# Side-chain preferences of a minibinder against a DUF4065 domain-containing protein

The target is a DUF4065 domain-containing protein from Actinomycetaceae.

Target sequence: MANVEDIAGRILERCGRMTTMKLQKLTFYCQAAYLGETGRPLFEGDFQAWVNGPVSPDLFAQHRRKFFINPGELHSRGEGLSDRQRGVVDAVCAKLGELNPNELVEKTHREAPWREARKYCDTETRSTVVIPRDAIEEYYRANPVL

Starting minibinder: MELRERETIEEFRRILGKDLDWFLEKVERMRRENRDPGEEIRRLARNFIRVQASEIRQFLDYLREQQ

Co-folded model of the target and the binder:
């Protein structure tokens, strides 16, 4: 089982410097792809349904106060990931890594896991409601990220 | 203001520009492909504005902390 910074660190190695908002969404899609494909998470942490899309609080704590983040700044580059784990991260980066932060946020807003977790929230209301892992697995098994 | 700060501001400007271009292209596509796209365009606009406000706020906080 990897840590969230192993996943995010690999994303940064593959995609380079980016905004922390984009890093959060790409990290979410790596977890989503792996859950949908394998039924198991890449890492144990949860994503919360924040106003602007899924956020890992564990990852947020590591990039708090940053706006741009560079490879190596999370103190992991993902070198300990298995070939399967790395393959999924690399594929997500290849498919989604060129999307702008707003495009990624919009994508998460149209998909059931985030949308259903927020269905009783006003669109502007801050919430830390957890997106259920089973909901992520079910949706992205039926609607593959890749 | 230093050269690095100017480069960082320019980098952010490019990100905003790409997001704006994406937004406008989405609006044009929705108008072309949908007979009554108004509600979907309003939803897209609300989300776009909210994301931009968040990014601008975070960017300004970041600049303040670099001093």
């Amino acid at each position: 089982m990897a840590n969230v910074e192993d996943i995010a660190g690999r994303i940064l190695e593959r995609c380079g410097r980016m905004t922390t908002m984009k890093l959060q969404k790409l990290t979410f899609y790596c977890q989503a792809a792996y859950l949908g494909e394998t039924g198991r998470p890449l890492f144990e942490g949860d994503f919360q349904a924040w106003v602007n899309g899924p956020v890992s609080p564990d990852l947020f704590a590591q990039h708090r106060r940053k706006f741009f983040i560079n490879p190596g700044e999370l103190h992991s580059r993902g070198e300990g990931l298995s070939d399967r784990q790395r393959g999924v991260v690399d594929a997500v980066c290849a498919k989604l890594g060129e999307l702008n932060p707003n495009e990624l946020v919009e994508k998460t807003h149209r998909e059931a896991p985030w949308r259903e977790a927020r269905k009783y929230c006003d669109t502007e209301t801050r919430s830390t409601v957890v997106i259920p892992r089973d909901a992520i697995e079910e949706y992205y098994r039926a609607n593959p990220v890749l | 203001m230093e050269l690095r700060e100017r480069e960082t501001i320019e980098e952010f400007r490019r990100i905003l520009g790409k997001d704006l271009d994406w937004f406008l292209e989405k609006v044009e596509r929705m108008r072309r492909e949908n007979r009554d796209p108004g509600e979907e365009i309003r939803r897209l606009a609300r989300n776009f504005i909210r994301v931009q406000a968040s990014e601008i706020r975070q960017f300004l906080d970041y600049l303040r902390e670099q001093q």

All structures and effects described here are computed predictions, judged at the binding interface, and none is measured.

## The second helix and its neighbours

Trial 1 applies N47F/V51L to the starting design, which serves as the template until a variant surpasses it. In the binder's second helix, N47 hydrogen-bonds to target H109, and V51 rests against target M21, N52, N102 and V105. The variant is a far poorer predicted binder. It finds no reliable placement, perhaps because the larger side chains crowd the interface.

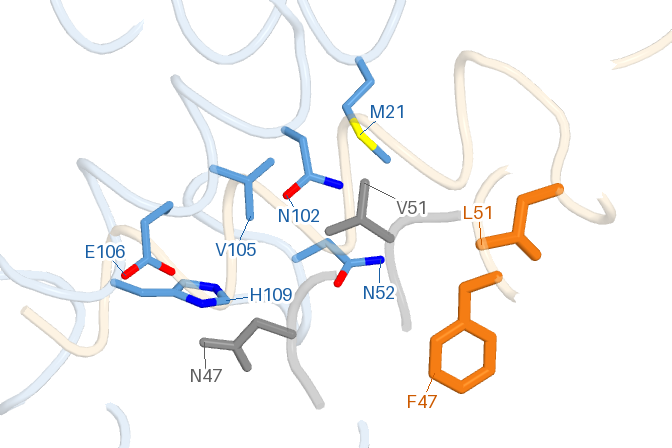
N47F/V51L overlaid on the template's pose near target M21, V105 and H109, with old side chains gray, new ones orange and target residues blue. Here and below, any dashes link polar atoms that lie close in one sampled model; the description keeps to bonds found in a majority of the models.

Trial 2 makes E11Q/F48L. First-helix E11 forms a salt bridge with target R17 and touches F68, while second-helix F48 lies against target N102. Predicted binding is essentially unchanged. L48 only grazes N102, but Q11 keeps the F68 contact and hydrogen-bonds to R17, suggesting that a neutral polar partner can satisfy this arginine.

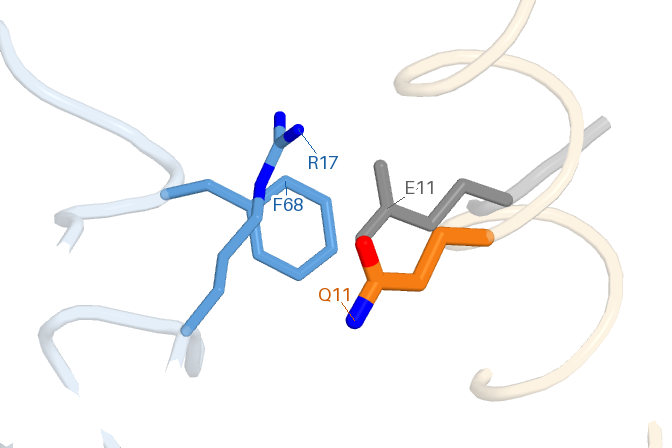
E11Q with target R17 and F68.

In trial 3, R50S/Q52N alters the second helix. R50 touches the target's V51, hydrogen-bonds to its N52 and pairs with its E124; binder Q52 just reaches target N102. The result is a comparable predicted binder. S50 still bonds to target N52, and the new asparagine bonds to N102, possibly offsetting the lost salt bridge.

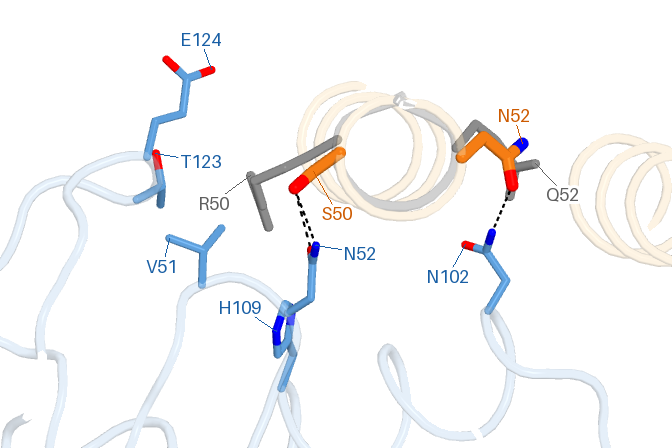
R50S/Q52N near target N52, N102 and E124.

Trial 4 changes that arginine alone, with R50M. Again the prediction hardly moves. Methionine lies along target V51 and E124 and keeps a backbone hydrogen bond with N52, so the charge appears dispensable.

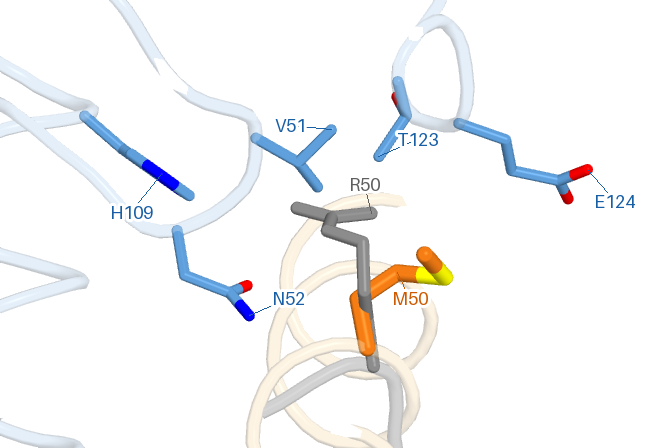
R50M near target V51, N52 and E124.

Trial 5, N47Y/Q52E, replaces the partner of target H109 and the glutamine at the edge of N102. This is a much poorer predicted binder, with no dependable bound structure. An aromatic ring at 47 is common to this trial and trial 1, which casts suspicion on bulk there, although neither isolates it.

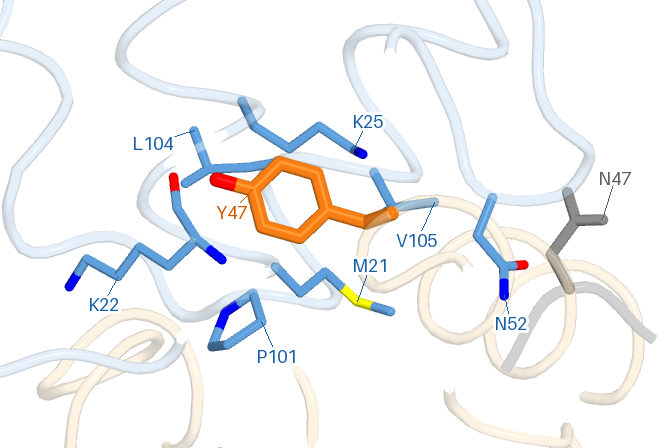
N47Y overlaid on the template's pose near target M21, K22, K25 and N52.

Trial 6 combines V51K/S54E, exchanging the valine beside target M21 and V105 and a second-helix serine that brushes M21 and N52. A poorer predicted binder results. K51 forms a salt bridge with target E106 but gives up the valine's packing, and E54 has no lasting partner. The ion pair probably cannot replace a close nonpolar fit, though S54E may share the blame.

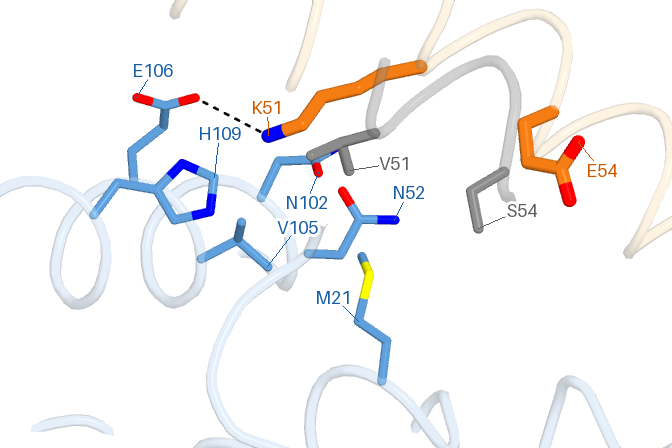
V51K/S54E near target M21, V105 and E106.

In trial 7, V51A shortens the same well-packed valine. The variant is a poorer predicted binder. Alanine loses target M21 and V105 and scarcely reaches N52 and N102, so a single methyl group seems too little to fill the site.

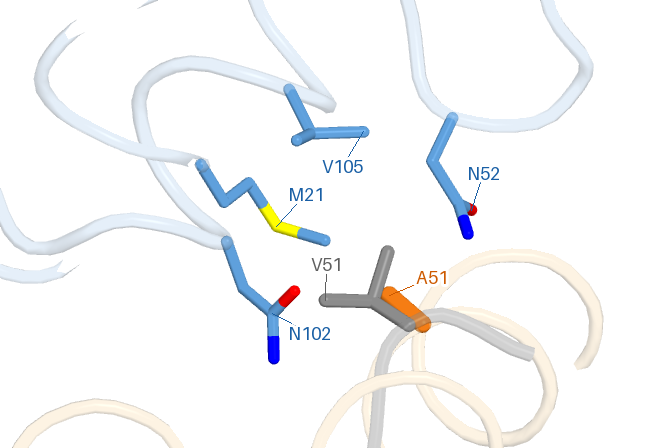
V51A with target M21, N52, N102 and V105.

Trial 8 makes F48K/E65F, at the phenylalanine against target N102 and a glutamate near the binder's C-terminus that touches target R65. It gives a markedly poorer predicted binder that cannot be placed with confidence. Lysine may disrupt a hydrophobic position, but the two swaps cannot be separated.

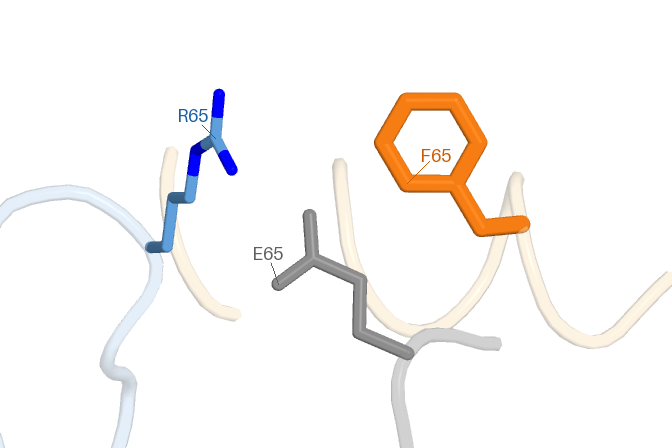
E65F overlaid on the template's pose beside target R65.

Trial 9 revisits the contact with target N102 through F48L alone. The variant is on a par with the template as a predicted binder. Leucine also rests on N102, suggesting that a nonpolar side chain suffices without an aromatic ring.

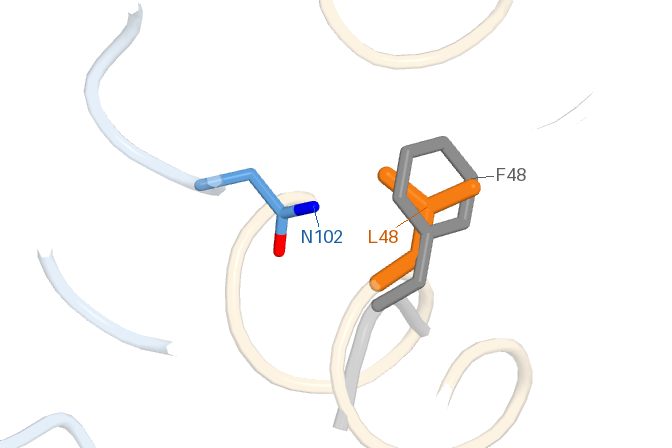
F48L with target N102.

## Around target M21, F67 and F68

Trial 10 introduces I15F/R64E. First-helix I15 leans on target F68, while second-helix R64 makes no sustained contact. The pair yields a better predicted binder and becomes the template. F15 spreads across target T19, F67, F68 and P101, whereas E64 remains unengaged. A broad ring suits this largely nonpolar patch and is the likelier cause, but a contribution from the charge reversal is not excluded.

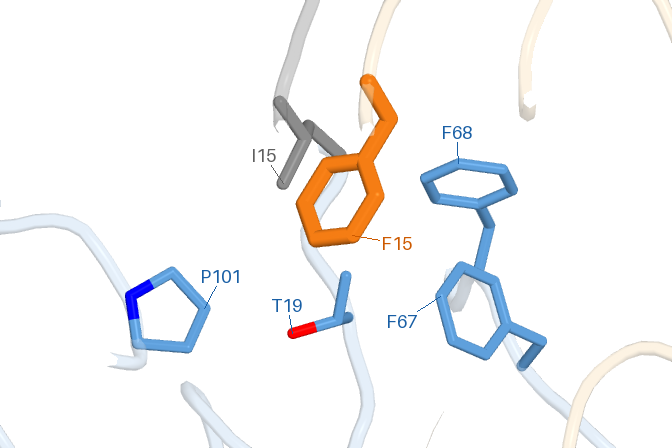
I15F with target T19, F67, F68 and P101.

Trial 11 makes E55F, at a second-helix residue lying on target M21 and F67. Predicted binding stays level, and the swap is not kept. The ring retains both contacts and adds P101, while binder Q58 loses a hydrogen bond to target T20; gain and loss may cancel.

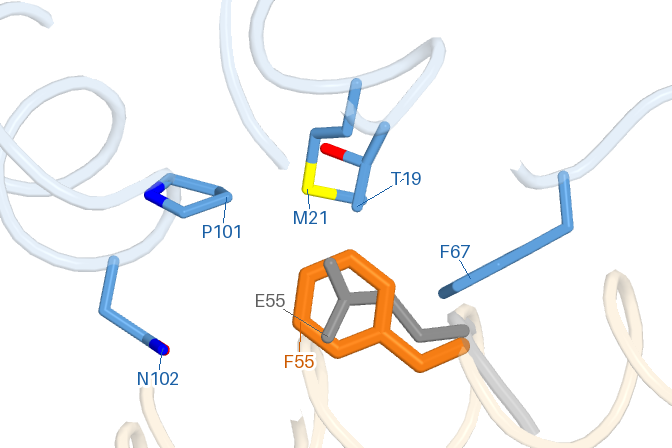
E55F near target M21, F67 and P101.

Trial 12 tests V51L alone, where the template's valine touches target M21 and V105. Leucine makes a poorer predicted binder. It keeps those contacts and also reaches target N52 and N102, but binder R50 loses a hydrogen bond to N52 and E55 leaves M21. Taken with V51A, this suggests a site matched to valine's size and shape.

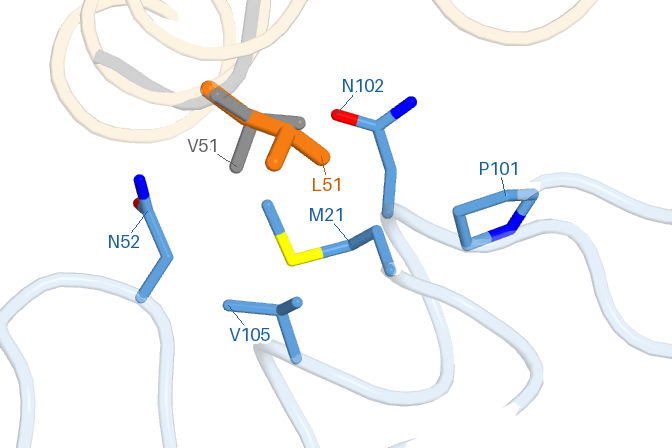
V51L with target M21, N52, P101, N102 and V105.

## The polar margins of the interface

In trial 13, T8E replaces a first-helix threonine that has no steady partner in the template. The variant is a better predicted binder and is carried forward as the template. E8 has no steady partner either, so the contacts do not explain the gain.

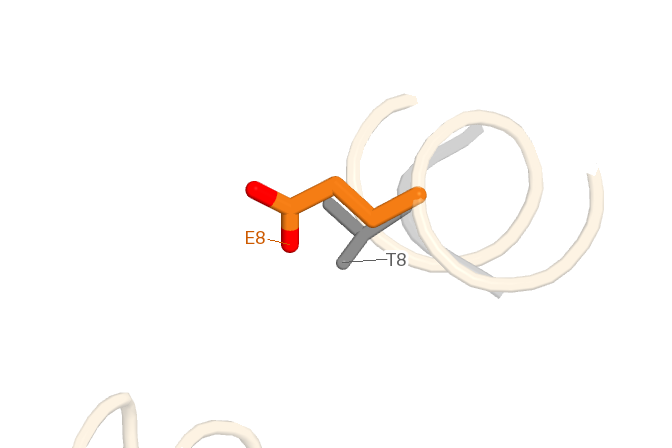
T8E, with no target residue near enough to be drawn.

Trial 14 pairs D19S/R46Y. First-helix D19 hydrogen-bonds to target N102, and second-helix R46 has no regular contact. The variant is neither a better nor a poorer predicted binder. Serine preserves the bond and tyrosine stays unengaged, so a small neutral polar group seems adequate at 19.

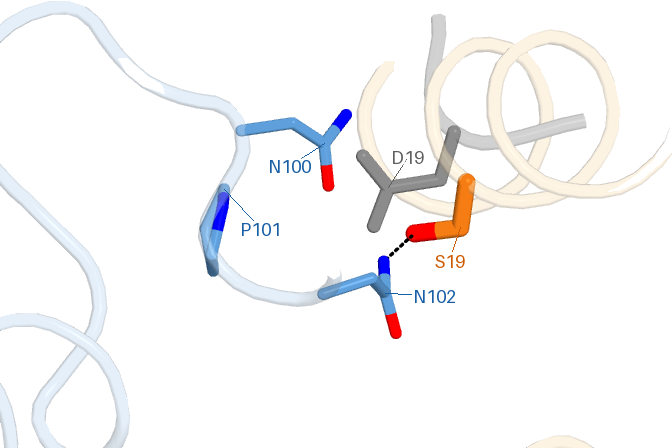
D19S with target N100, P101 and N102.

Trial 15, K26R, concerns a first-helix lysine that only skims target E106. The two designs are similar predicted binders. Arginine forms a salt bridge with E106, but such a pair at the margin may gain little over contact with water.

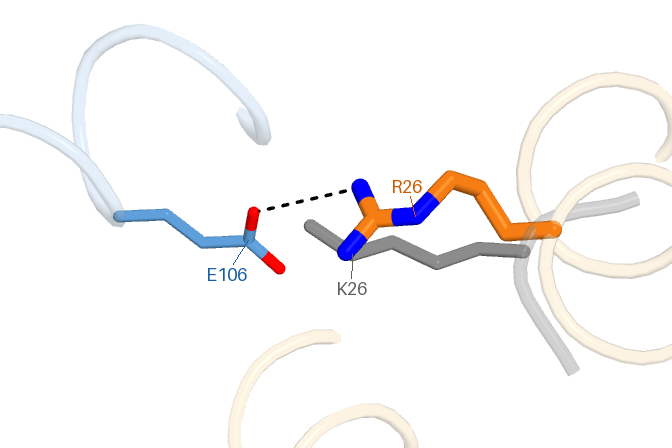
K26R with target E106.

Trial 16 makes R50S/E55N, changing the arginine that engages target V51, N52 and E124 and the glutamate on M21 and F67. Little changes in the prediction. S50 bonds to target N52, and N55 keeps F67 while releasing M21. Neither position appears to need its charge.

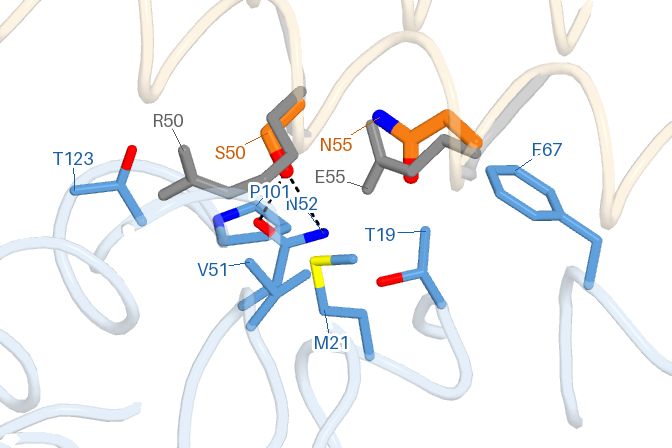
R50S/E55N near target M21, N52 and F67.

Trial 17, E11W/R50Q, replaces the binder's salt-bridge partners for target R17 and E124. The outcome is a far poorer predicted binder. W11 lies against R17 and F68 without a polar bond, while Q50 keeps target V51 and a backbone bond with N52. Since position 50 tolerates serine and methionine, tryptophan is the likelier cause.

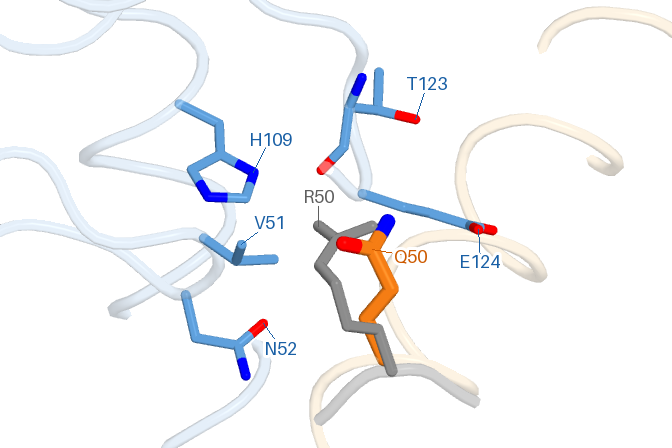
R50Q near target V51, N52 and E124.

In trial 18, E11V alone replaces the glutamate that pairs with target R17 and touches F68. This variant is a poorer predicted binder. Valine keeps only F68. Comparison with glutamine and tryptophan suggests that what matters here is a hydrogen-bond acceptor for R17, charged or not.

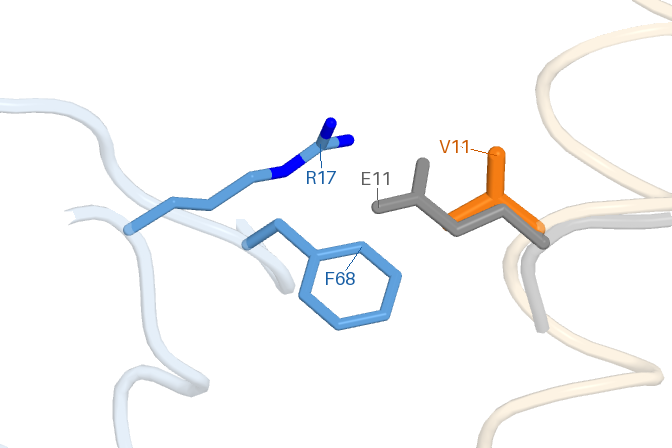
E11V with target R17 and F68.

Trial 19 makes D19N/E65S, at the aspartate bonded to target N102 and the glutamate against target R65. It produces a better predicted binder, which becomes the template. N19 bonds to both N100 and N102, and S65 still touches R65; binder W22 and K26 also gain polar links to target E103. An amide can both donate and accept hydrogen bonds, which may suit the target's asparagines, but neither swap is tested alone.

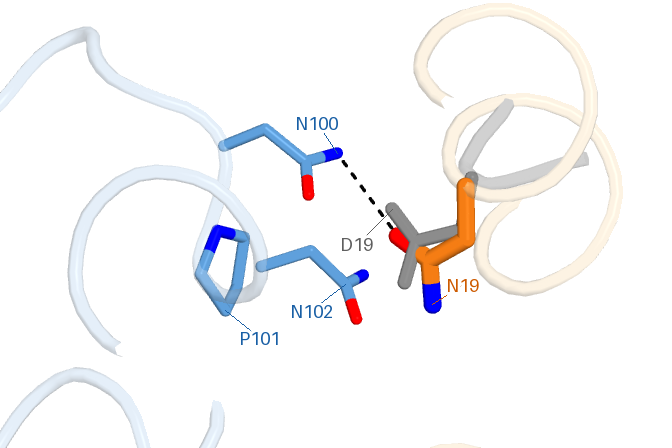
D19N with target N100, P101 and N102.

## What the target asks of a binder

The best design carries T8E/I15F/D19N/R64E/E65S. It is a far better predicted binder than the starting design, and its interface is modelled with confidence.

Final minibinder: MELREREEIEEFRRFLGKNLDWFLEKVERMRRENRDPGEEIRRLARNFIRVQASEIRQFLDYLESQQ

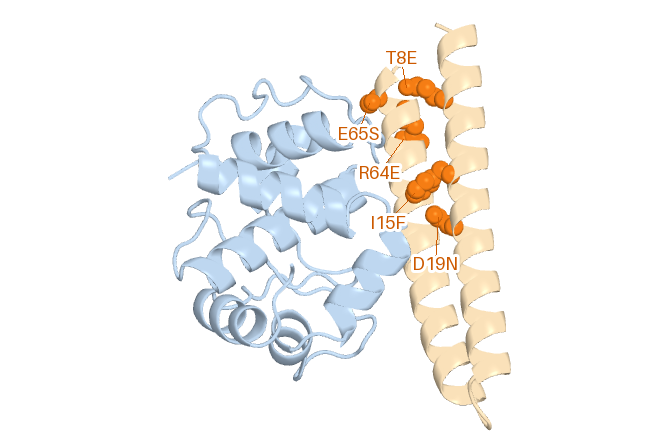
The final complex, with the target pale blue, the binder pale orange and side chains that differ from the start shown as orange spheres.

The predictions favor a closely fitted nonpolar centre. Binder position 51, beside target M21, prefers valine to both alanine and leucine. Phenylalanine at 15, over target T19, F67 and P101, accompanies a gain, and position 48 accepts phenylalanine or leucine. Binder F12 and F59 on target F67, W22 on the N100–E106 stretch, and R43 and L44 on E106 also contribute contacts, though their preferences are untested.

Around this centre, the predictions favor glutamate or glutamine at binder position 11 for target R17, and a small polar residue at 19, with asparagine reaching both N100 and N102. Glutamate is favored at 8 for reasons that remain unclear, while E64 and S65 are supported only as members of paired swaps. Positions 26, 50 and 55 tolerate the alternatives tried.

The predictions argue against resizing binder V51 or leaving target R17 without a polar partner. With less certainty, because each comes with a second swap, they also disfavor aromatic residues at binder position 47, lysine at 51, and the combination F48K/E65F.